Nanobody substitutions against a bacterial pathogenicity locus protein

Target (bacterial pathogenicity locus protein, possibly a single domain): MNTSMQELQTIPGVGKSIARDLLDLGIRHVRDLTGRDPERLYHKLSVLRGMHIDRCVLYTFRCSVYYASRKKHDPALLKWWNWKDDKIGKTGRPSAGATTVQQRQESRPDPMGSPSWKGKS

Starting nanobody: QVQLAESGGGLVQPGGSLRLSCSASGGTFSIIDMGWYRQAPGKQRELVASILSTTSGLTNYADSVKGRFTISRDNVEKRVYLEMNNLKPEDTAVYYCNAFTARGEYWGQGTQVTVSS

In silico complex, binder last:
């Protein structure tokens, strides 16, 4: 296990699989995530793997960029499920505080069942 | 998307003070925090200070500005302020307002701060 794999796994919600994904995207250190666009990272991963990637990976990327970009963190924002689309939605919705009472439906997004990256946006 | 308007830069002598202001408008998704980055000639853009838009108001400061700079916000107007005291020549840079969102970062046009005798 290399030092970069160990370092990347210190990110909340990043296990061995997602740490490998980050390495394959050229992210070797936590600080390499600063300023990165999680949507673009997610899209590049889908292209790299030639398949649809579970959206939980995108939510984890969002959390990871936040984690890397600040020294002090709001604990609620270190939970990847608080970075789901409905949690970060339109103006007027708090990004973290409203989720202390977890909604069962929101914490378990259904993974896309097929690799459908070709021709899909 | 999010548009940022900043003001308050200028020329000041060492030991002086400036106050930067930035307001955010537009956008269809929540702003997580707002803050200020700076870029001196020949250097990388660096975080100066940020403040969460949530009720906690958690702040982050670069070590080089702690105790001298204070970030604050006005959530009613989605506006942030950077009070810069005891300015030093090494604080000379273009200061950029920043809005951090889950879907991207947004930047102002920048305002020059020059600390020189």
């Amino acid at each position: 296990m290399n030092t970069s794999m160990q370092e990347l796994q210190t990110i909340p919600g990043v296990g061995k699989s997602i740490a490998r994904d980050l390495l394959d995207l050229g992210i070797r250190h936590v600080r390499d995530l600063t300023g990165r666009d999680p949507e673009r990272l997610y899209h590049k991963l889908s292209v790299l793997r030639g398949m649809h990637i579970d959206r939980c990976v995108l939510y984890t990327f969002r959390c990871s960029v936040y984690y890397a970009s600040r020294k002090k963190h709001d604990p609620a924002l270190l939970k990847w499920w608080n970075w789901k689309d409905d949690k970060i939605g339109k103006t007027g919705r708090p990004s973290a505080g409203a989720t202390t009472v977890q909604q069962r439906q929101e914490s378990r997004p259904d993974p896309m069942g097929s690799p459908s990256w070709k021709g899909k946006s | 998307q999010v548009q940022l308007a900043e003001s308050g830069g200028g020329l000041v002598q060492p030991g002086g003070s400036l106050r930067l202001s930035c307001s955010a408008s537009g956008g269809t998704f929540s702003i997580i925090d707002m803050g200020w980055y700076r870029q001196a000639p020949g250097k990388q853009r660096e975080l100066v200070a940020s403040i969460l838009s949530t009720t906690s108001g958690l702040t982050n400061y670069a070590d080089s500005v702690k105790g001298r700079f204070t970030i604050s916000r006005d959530n009613v107007e989605k506006r942030v302020y950077l009070e810069m005291n005891n300015l030093k020549p090494e604080d000379t840079a273009v200061y950029y307002c920043n809005a951090f969102t889950a879907r991207g970062e947004y930047w102002g046009q920048g305002t020059q701060v020059t600390v020189s005798s």

The target site combined helical residues, including E39, R62, V65, Y66, L77 and W83, with loop residues such as D37, R70, D74 and I88. Numbering runs sequentially along each chain, without an antibody scheme. All structures and binding effects were computed rather than measured, and may be mistaken. Each variant was made from and compared with the reference, the best design so far, initially the starting nanobody.

T28L in CDR1 with F100T in CDR3 came out behind in the prediction. T28 had made a backbone hydrogen bond with target K90, while F100 had rested against target V65 and Y66. Threonine offers much less hydrophobic surface than phenylalanine, but the variant had no reliable pose, and neither substitution could be singled out.

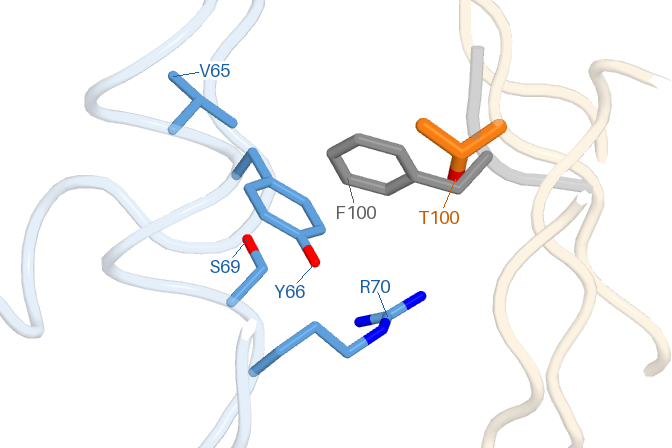
F100T overlaid on the reference pose, with the old side chain gray, the new one orange, and target V65, Y66, S69 and R70 blue. Only one of the repeated predictions is pictured each time, with dashes for its possible hydrogen bonds; the text follows the consensus of the predictions, so the two can differ.

Pairing I32F in CDR1 with L52F in CDR2 lowered predicted affinity. I32 had touched target W83, and L52 target D74. Added bulk may have crowded the interface, though the new placement was too uncertain to tell.

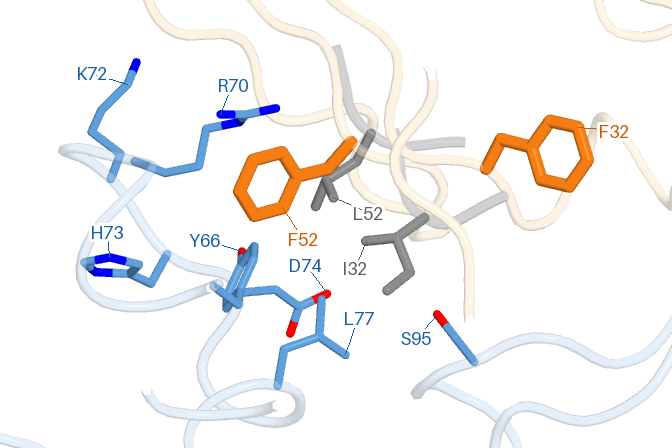
I32F and L52F overlaid on the reference pose, near target R70, D74 and L77.

T28I with F100I ranked lower and could not be placed confidently. Isoleucine kept the residue that had faced target V65 and Y66 hydrophobic, but traded a flat ring for a branched chain, possibly a poorer shape.

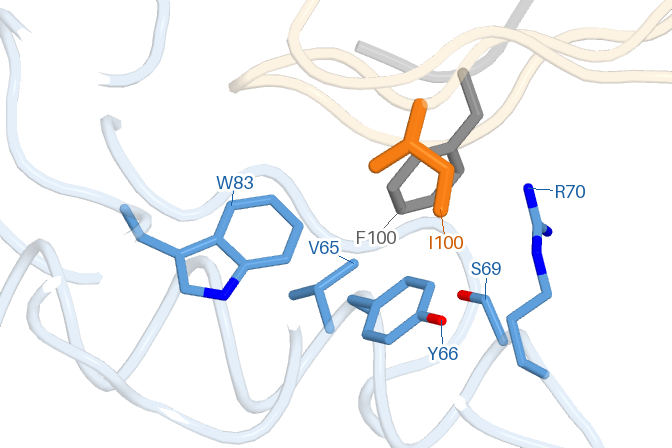
F100I with target V65, Y66 and W83.

T28L with I32L, both in CDR1, was a predicted loss. Leucine only moves the branch point of the isoleucine that had met target W83. Without a dependable pose, the contacts left this result unexplained.

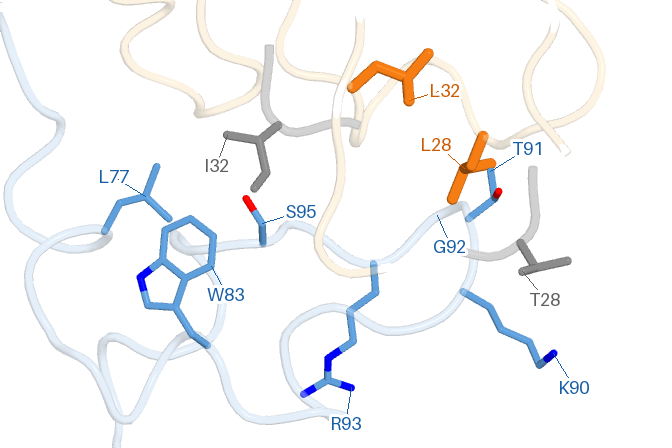
T28L and I32L overlaid on the reference pose, near target L77, W83 and K90.

A102N in CDR3 scored below the reference. Alanine had nestled against target W83 and I88, where a larger, polar amide probably fitted poorly, although the new arrangement was unresolved.

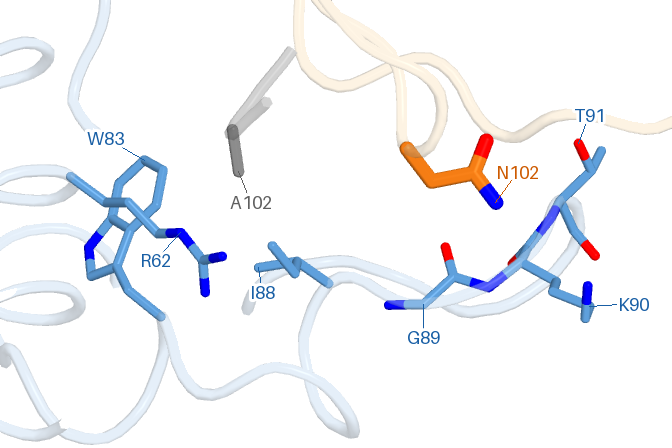
A102N overlaid on the reference pose, near target R62, W83 and I88.

F100S alone gave lower predicted affinity and an uncertain pose. This isolated position 100, suggesting that a small hydroxyl could not replace the ring covering target V65 and Y66.

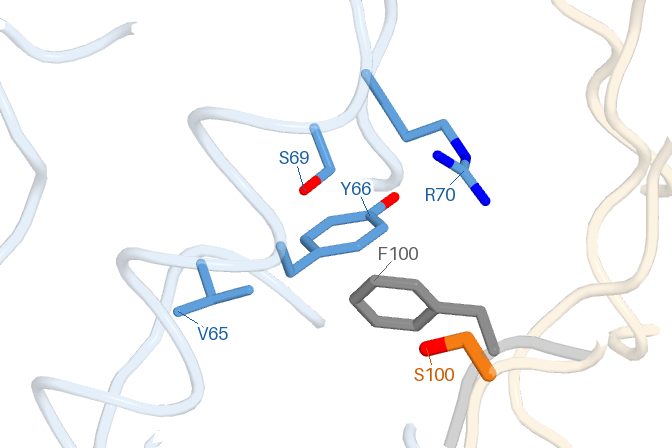
F100S overlaid on the reference pose, near target V65 and Y66.

T55R in CDR2 ranked about level with the reference and was not kept. Neither side chain held a consistent contact with the target, which likely explains the indifference.

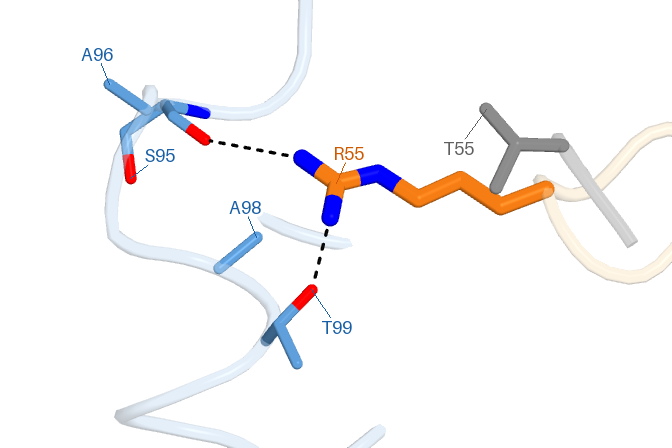
T55R near target S95, A96 and T99, with the reference overlaid on the variant's pose.

With I32R, the nanobody came out behind in the prediction. No trustworthy pose emerged, but putting a charge where isoleucine had met target W83 plausibly carried a cost, since arginine gives up its surrounding water reluctantly.

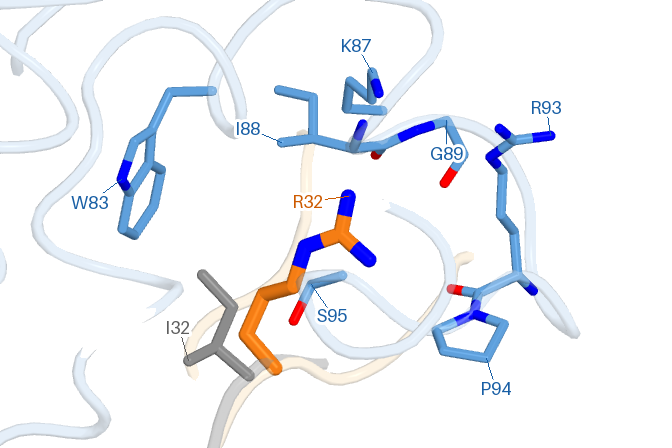
I32R overlaid on the reference pose, near target W83, K87 and I88.

S56R in CDR2 with R103L in CDR3 ranked lower. S56 had only grazed target D74, and R103 had sat near the like charge of target R62. On charge alone both substitutions looked helpful, so the old contacts did not explain the result, and the new ones were uncertain.

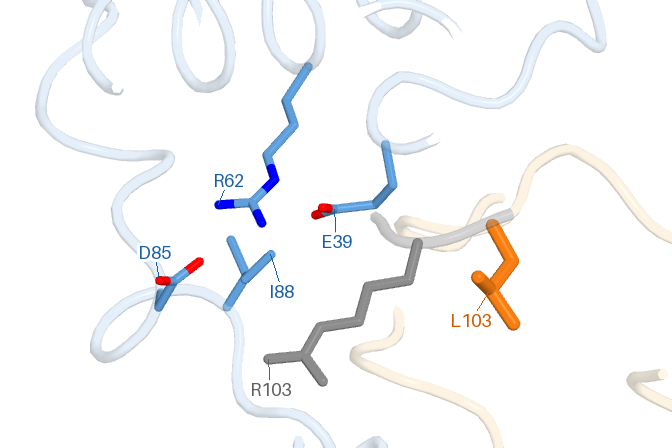
R103L with target E39, R62, D85 and I88.

T59I in CDR2 plus F100P produced a predicted loss. T59 had bonded to target K72 through its backbone, which isoleucine could in principle also do. Proline removes the ring that had met target V65 and Y66 and constrains the loop, making it the likelier cause, though there was no firm pose to check.

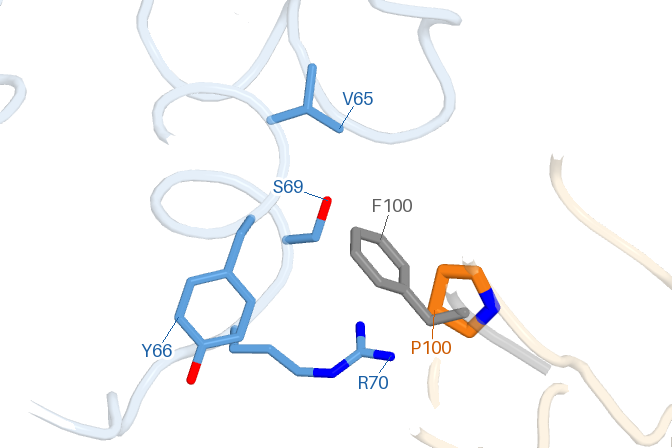
F100P overlaid on the reference pose, near target V65 and Y66.

F100V scored below the reference, with its placement unclear. Valine is hydrophobic but short, and probably could not span target V65 and Y66 as phenylalanine had.

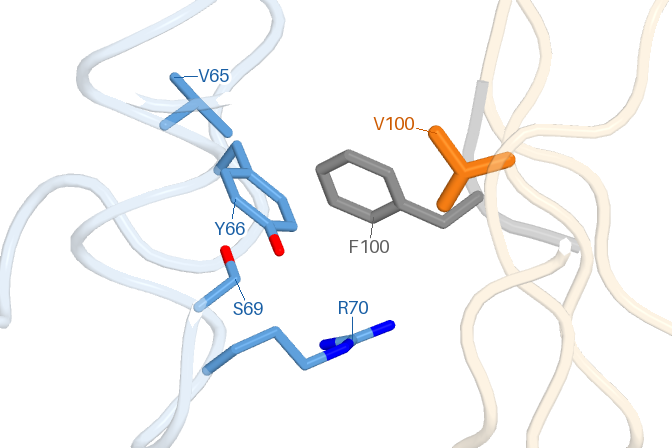
F100V overlaid on the reference pose, near target V65 and Y66.

For F100Y, predicted affinity was lower and the pose unreliable. The ring was retained, so the added hydroxyl may have lacked room or a partner near target V65 and Y66. Together, the variants here suggested a need for both the shape and the nonpolar character of phenylalanine.

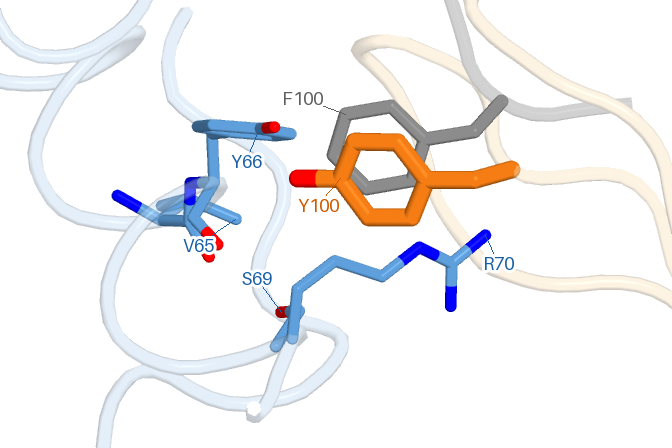
F100Y with target V65, Y66, S69 and R70.

S30K in CDR1 brought a large predicted gain and became the reference. Serine had hydrogen-bonded to the backbone of target G89 and R93. Lysine instead bonded to the backbone of target K87, lay along I88 and G89, and paired its own backbone with that of I88. Its long hydrocarbon stem and terminal amine plausibly suited a loop offering both nonpolar surface and backbone carbonyls.

Other contacts shifted too. Nanobody T28 gained a backbone bond with target T91, F29 met target K90, and F100 reached target W83, while nanobody L58 and T59 let go of target K72. The gain may therefore have reflected a broader resettling of the interface.

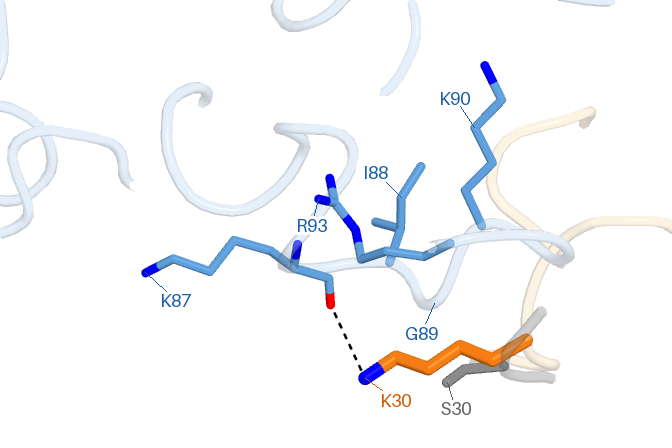
S30K with target K87, I88, G89 and R93.

On the S30K background, F29L in CDR1 with L52N ranked lower. F29 had leaned on target I88 and K90, whereas leucine only brushed I88. N52 replaced packing against target D74 with a hydrogen bond. Nanobody T28 and K30 lost their bonds to target T91 and K87, and A102 exchanged target R62 for W83. The new contacts apparently did not repay those lost.

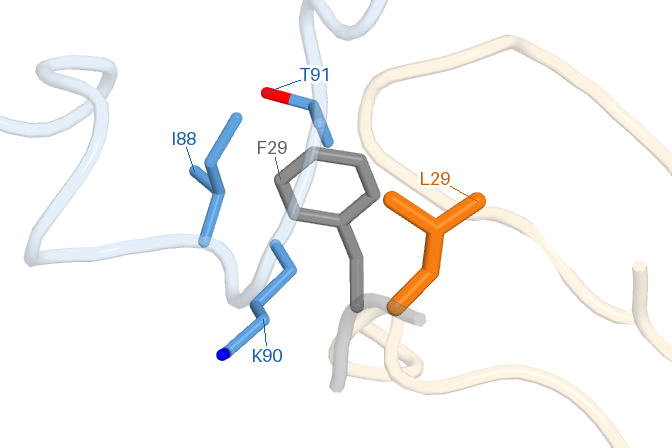
F29L near target I88, K90 and T91, with the reference overlaid on the variant's pose.

R103H came out far behind in the prediction. In the current reference, R103 lay against target D37 and E39 and formed a salt bridge with D37. Histidine, shorter and mostly neutral, still touched and hydrogen-bonded to D37 but lost the salt bridge and the E39 contact. Nanobody E105 also left target S69, while A102 gained target W83. This acidic patch seemed to favor arginine's reach and charge.

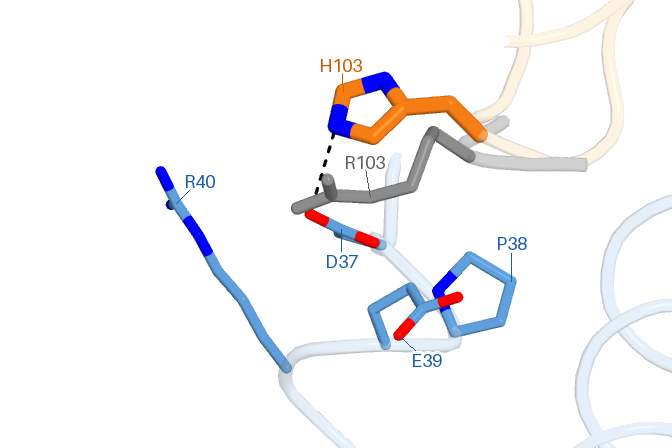
R103H with target D37, P38, E39 and R40.

F29L with I32F scored above the reference and replaced it, carrying S30K along. Where I32 had touched only target W83, F32 contacted L77, W83 and I88, plausibly filling that hydrophobic patch better. L29 merely skimmed target I88 and G89, and the bonds from nanobody T28 and K30 to target T91 and K87 disappeared. The contacts pointed toward F32, but no variant isolated it. Each substitution had earlier ranked lower alongside a change at position 52, so those pairs had been poor guides to their parts.

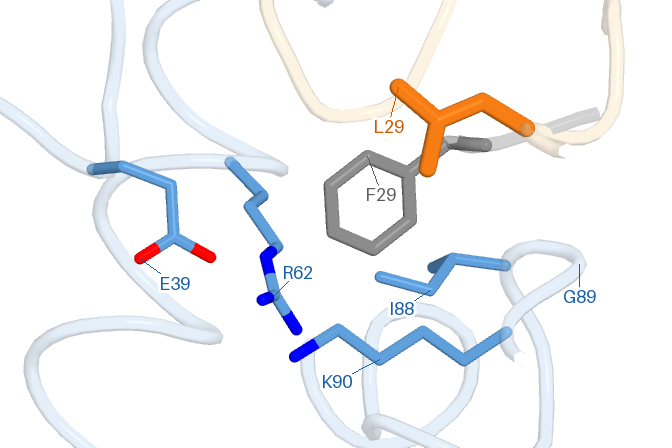
F29L with target I88, G89 and K90.

K30Q with F32Y was a large predicted loss, leaving no credible pose. K30 had held target I88 through packing and a backbone bond, and F32 had sat among target L77, W83 and I88. A shorter, neutral residue at 30, a hydroxyl in that nonpolar patch, or both could have been responsible.

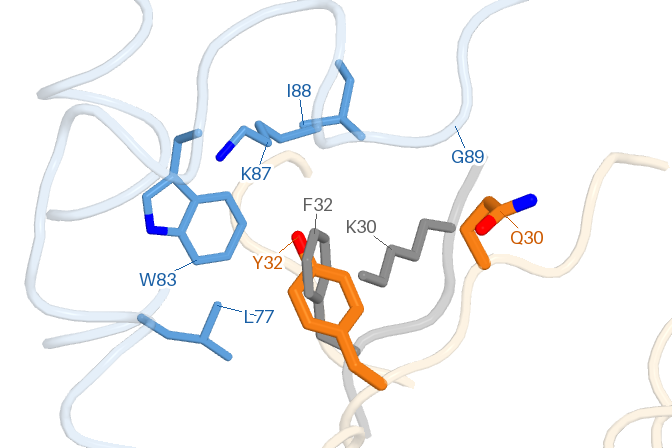
K30Q and F32Y overlaid on the reference pose, near target L77, W83 and I88.

Predicted affinity was far lower with A102S. Alanine had fitted against target R62 and I88, and serine kept only I88. That modest contact change hardly explained so large a drop, though, as with asparagine, burying a polar group may have been costly.

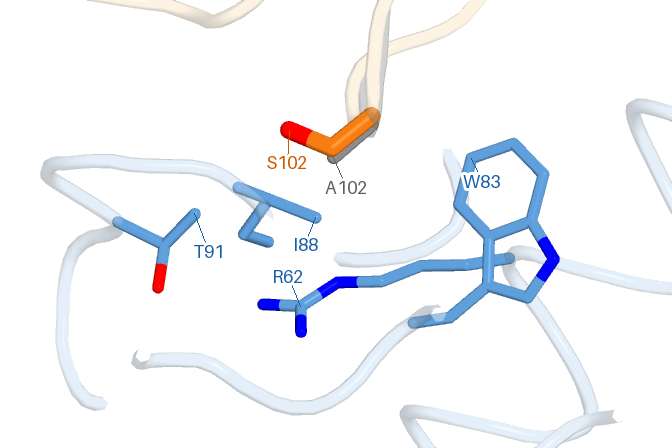
A102S with target R62, W83 and I88.

F32L with E105R in CDR3 ranked far lower, and its binding geometry was undetermined. E105 had touched target S69 and formed a salt bridge with target R70, so arginine could have turned attraction into repulsion. Leucine also offered less surface to target L77, W83 and I88, and the two effects could not be separated.

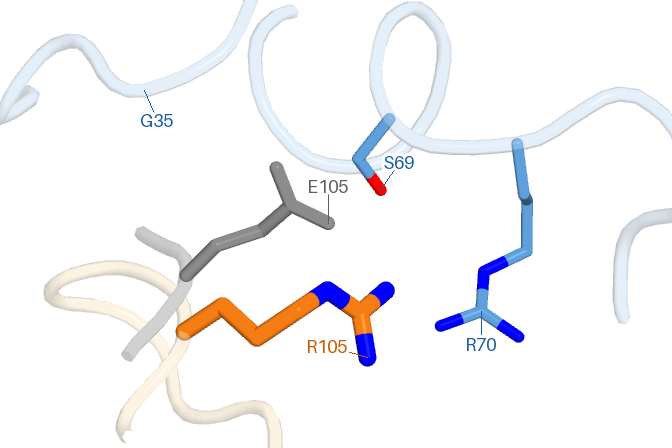
E105R with target G35, S69 and R70.

The best design overall carried F29L, S30K and I32F, and came out far ahead of the start in the prediction, with a confidently modelled interface.

Final nanobody: QVQLAESGGGLVQPGGSLRLSCSASGGTLKIFDMGWYRQAPGKQRELVASILSTTSGLTNYADSVKGRFTISRDNVEKRVYLEMNNLKPEDTAVYYCNAFTARGEYWGQGTQVTVSS

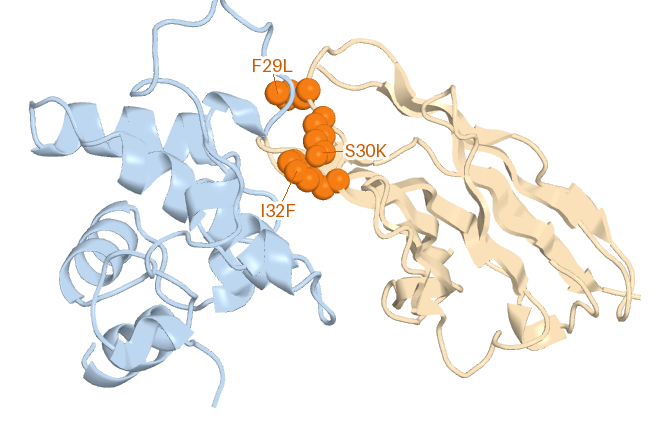
The final complex, with the target pale blue, the nanobody pale orange, and side chains differing from the start as orange spheres.

Against this target, the predictions favored a hydrophobic center built from two nanobody phenylalanines: F32 against target L77, W83 and I88, and F100 across target V65, Y66, S69, R70 and W83. Beside them, they favored lysine at 30 along target I88 and a small, nonpolar alanine at 102. Complementary charges surrounded this center, with nanobody R103 pairing with target D37, and nanobody D33 and E105 with target R70, which also hydrogen-bonded to nanobody N98.

The predictions argued against smaller or hydroxyl-bearing residues at 100, polar ones at 102, arginine at 32 and histidine at 103. On the weaker evidence of paired substitutions, they also favored keeping leucine at 52 beside target D74 and avoiding a positive charge at 105.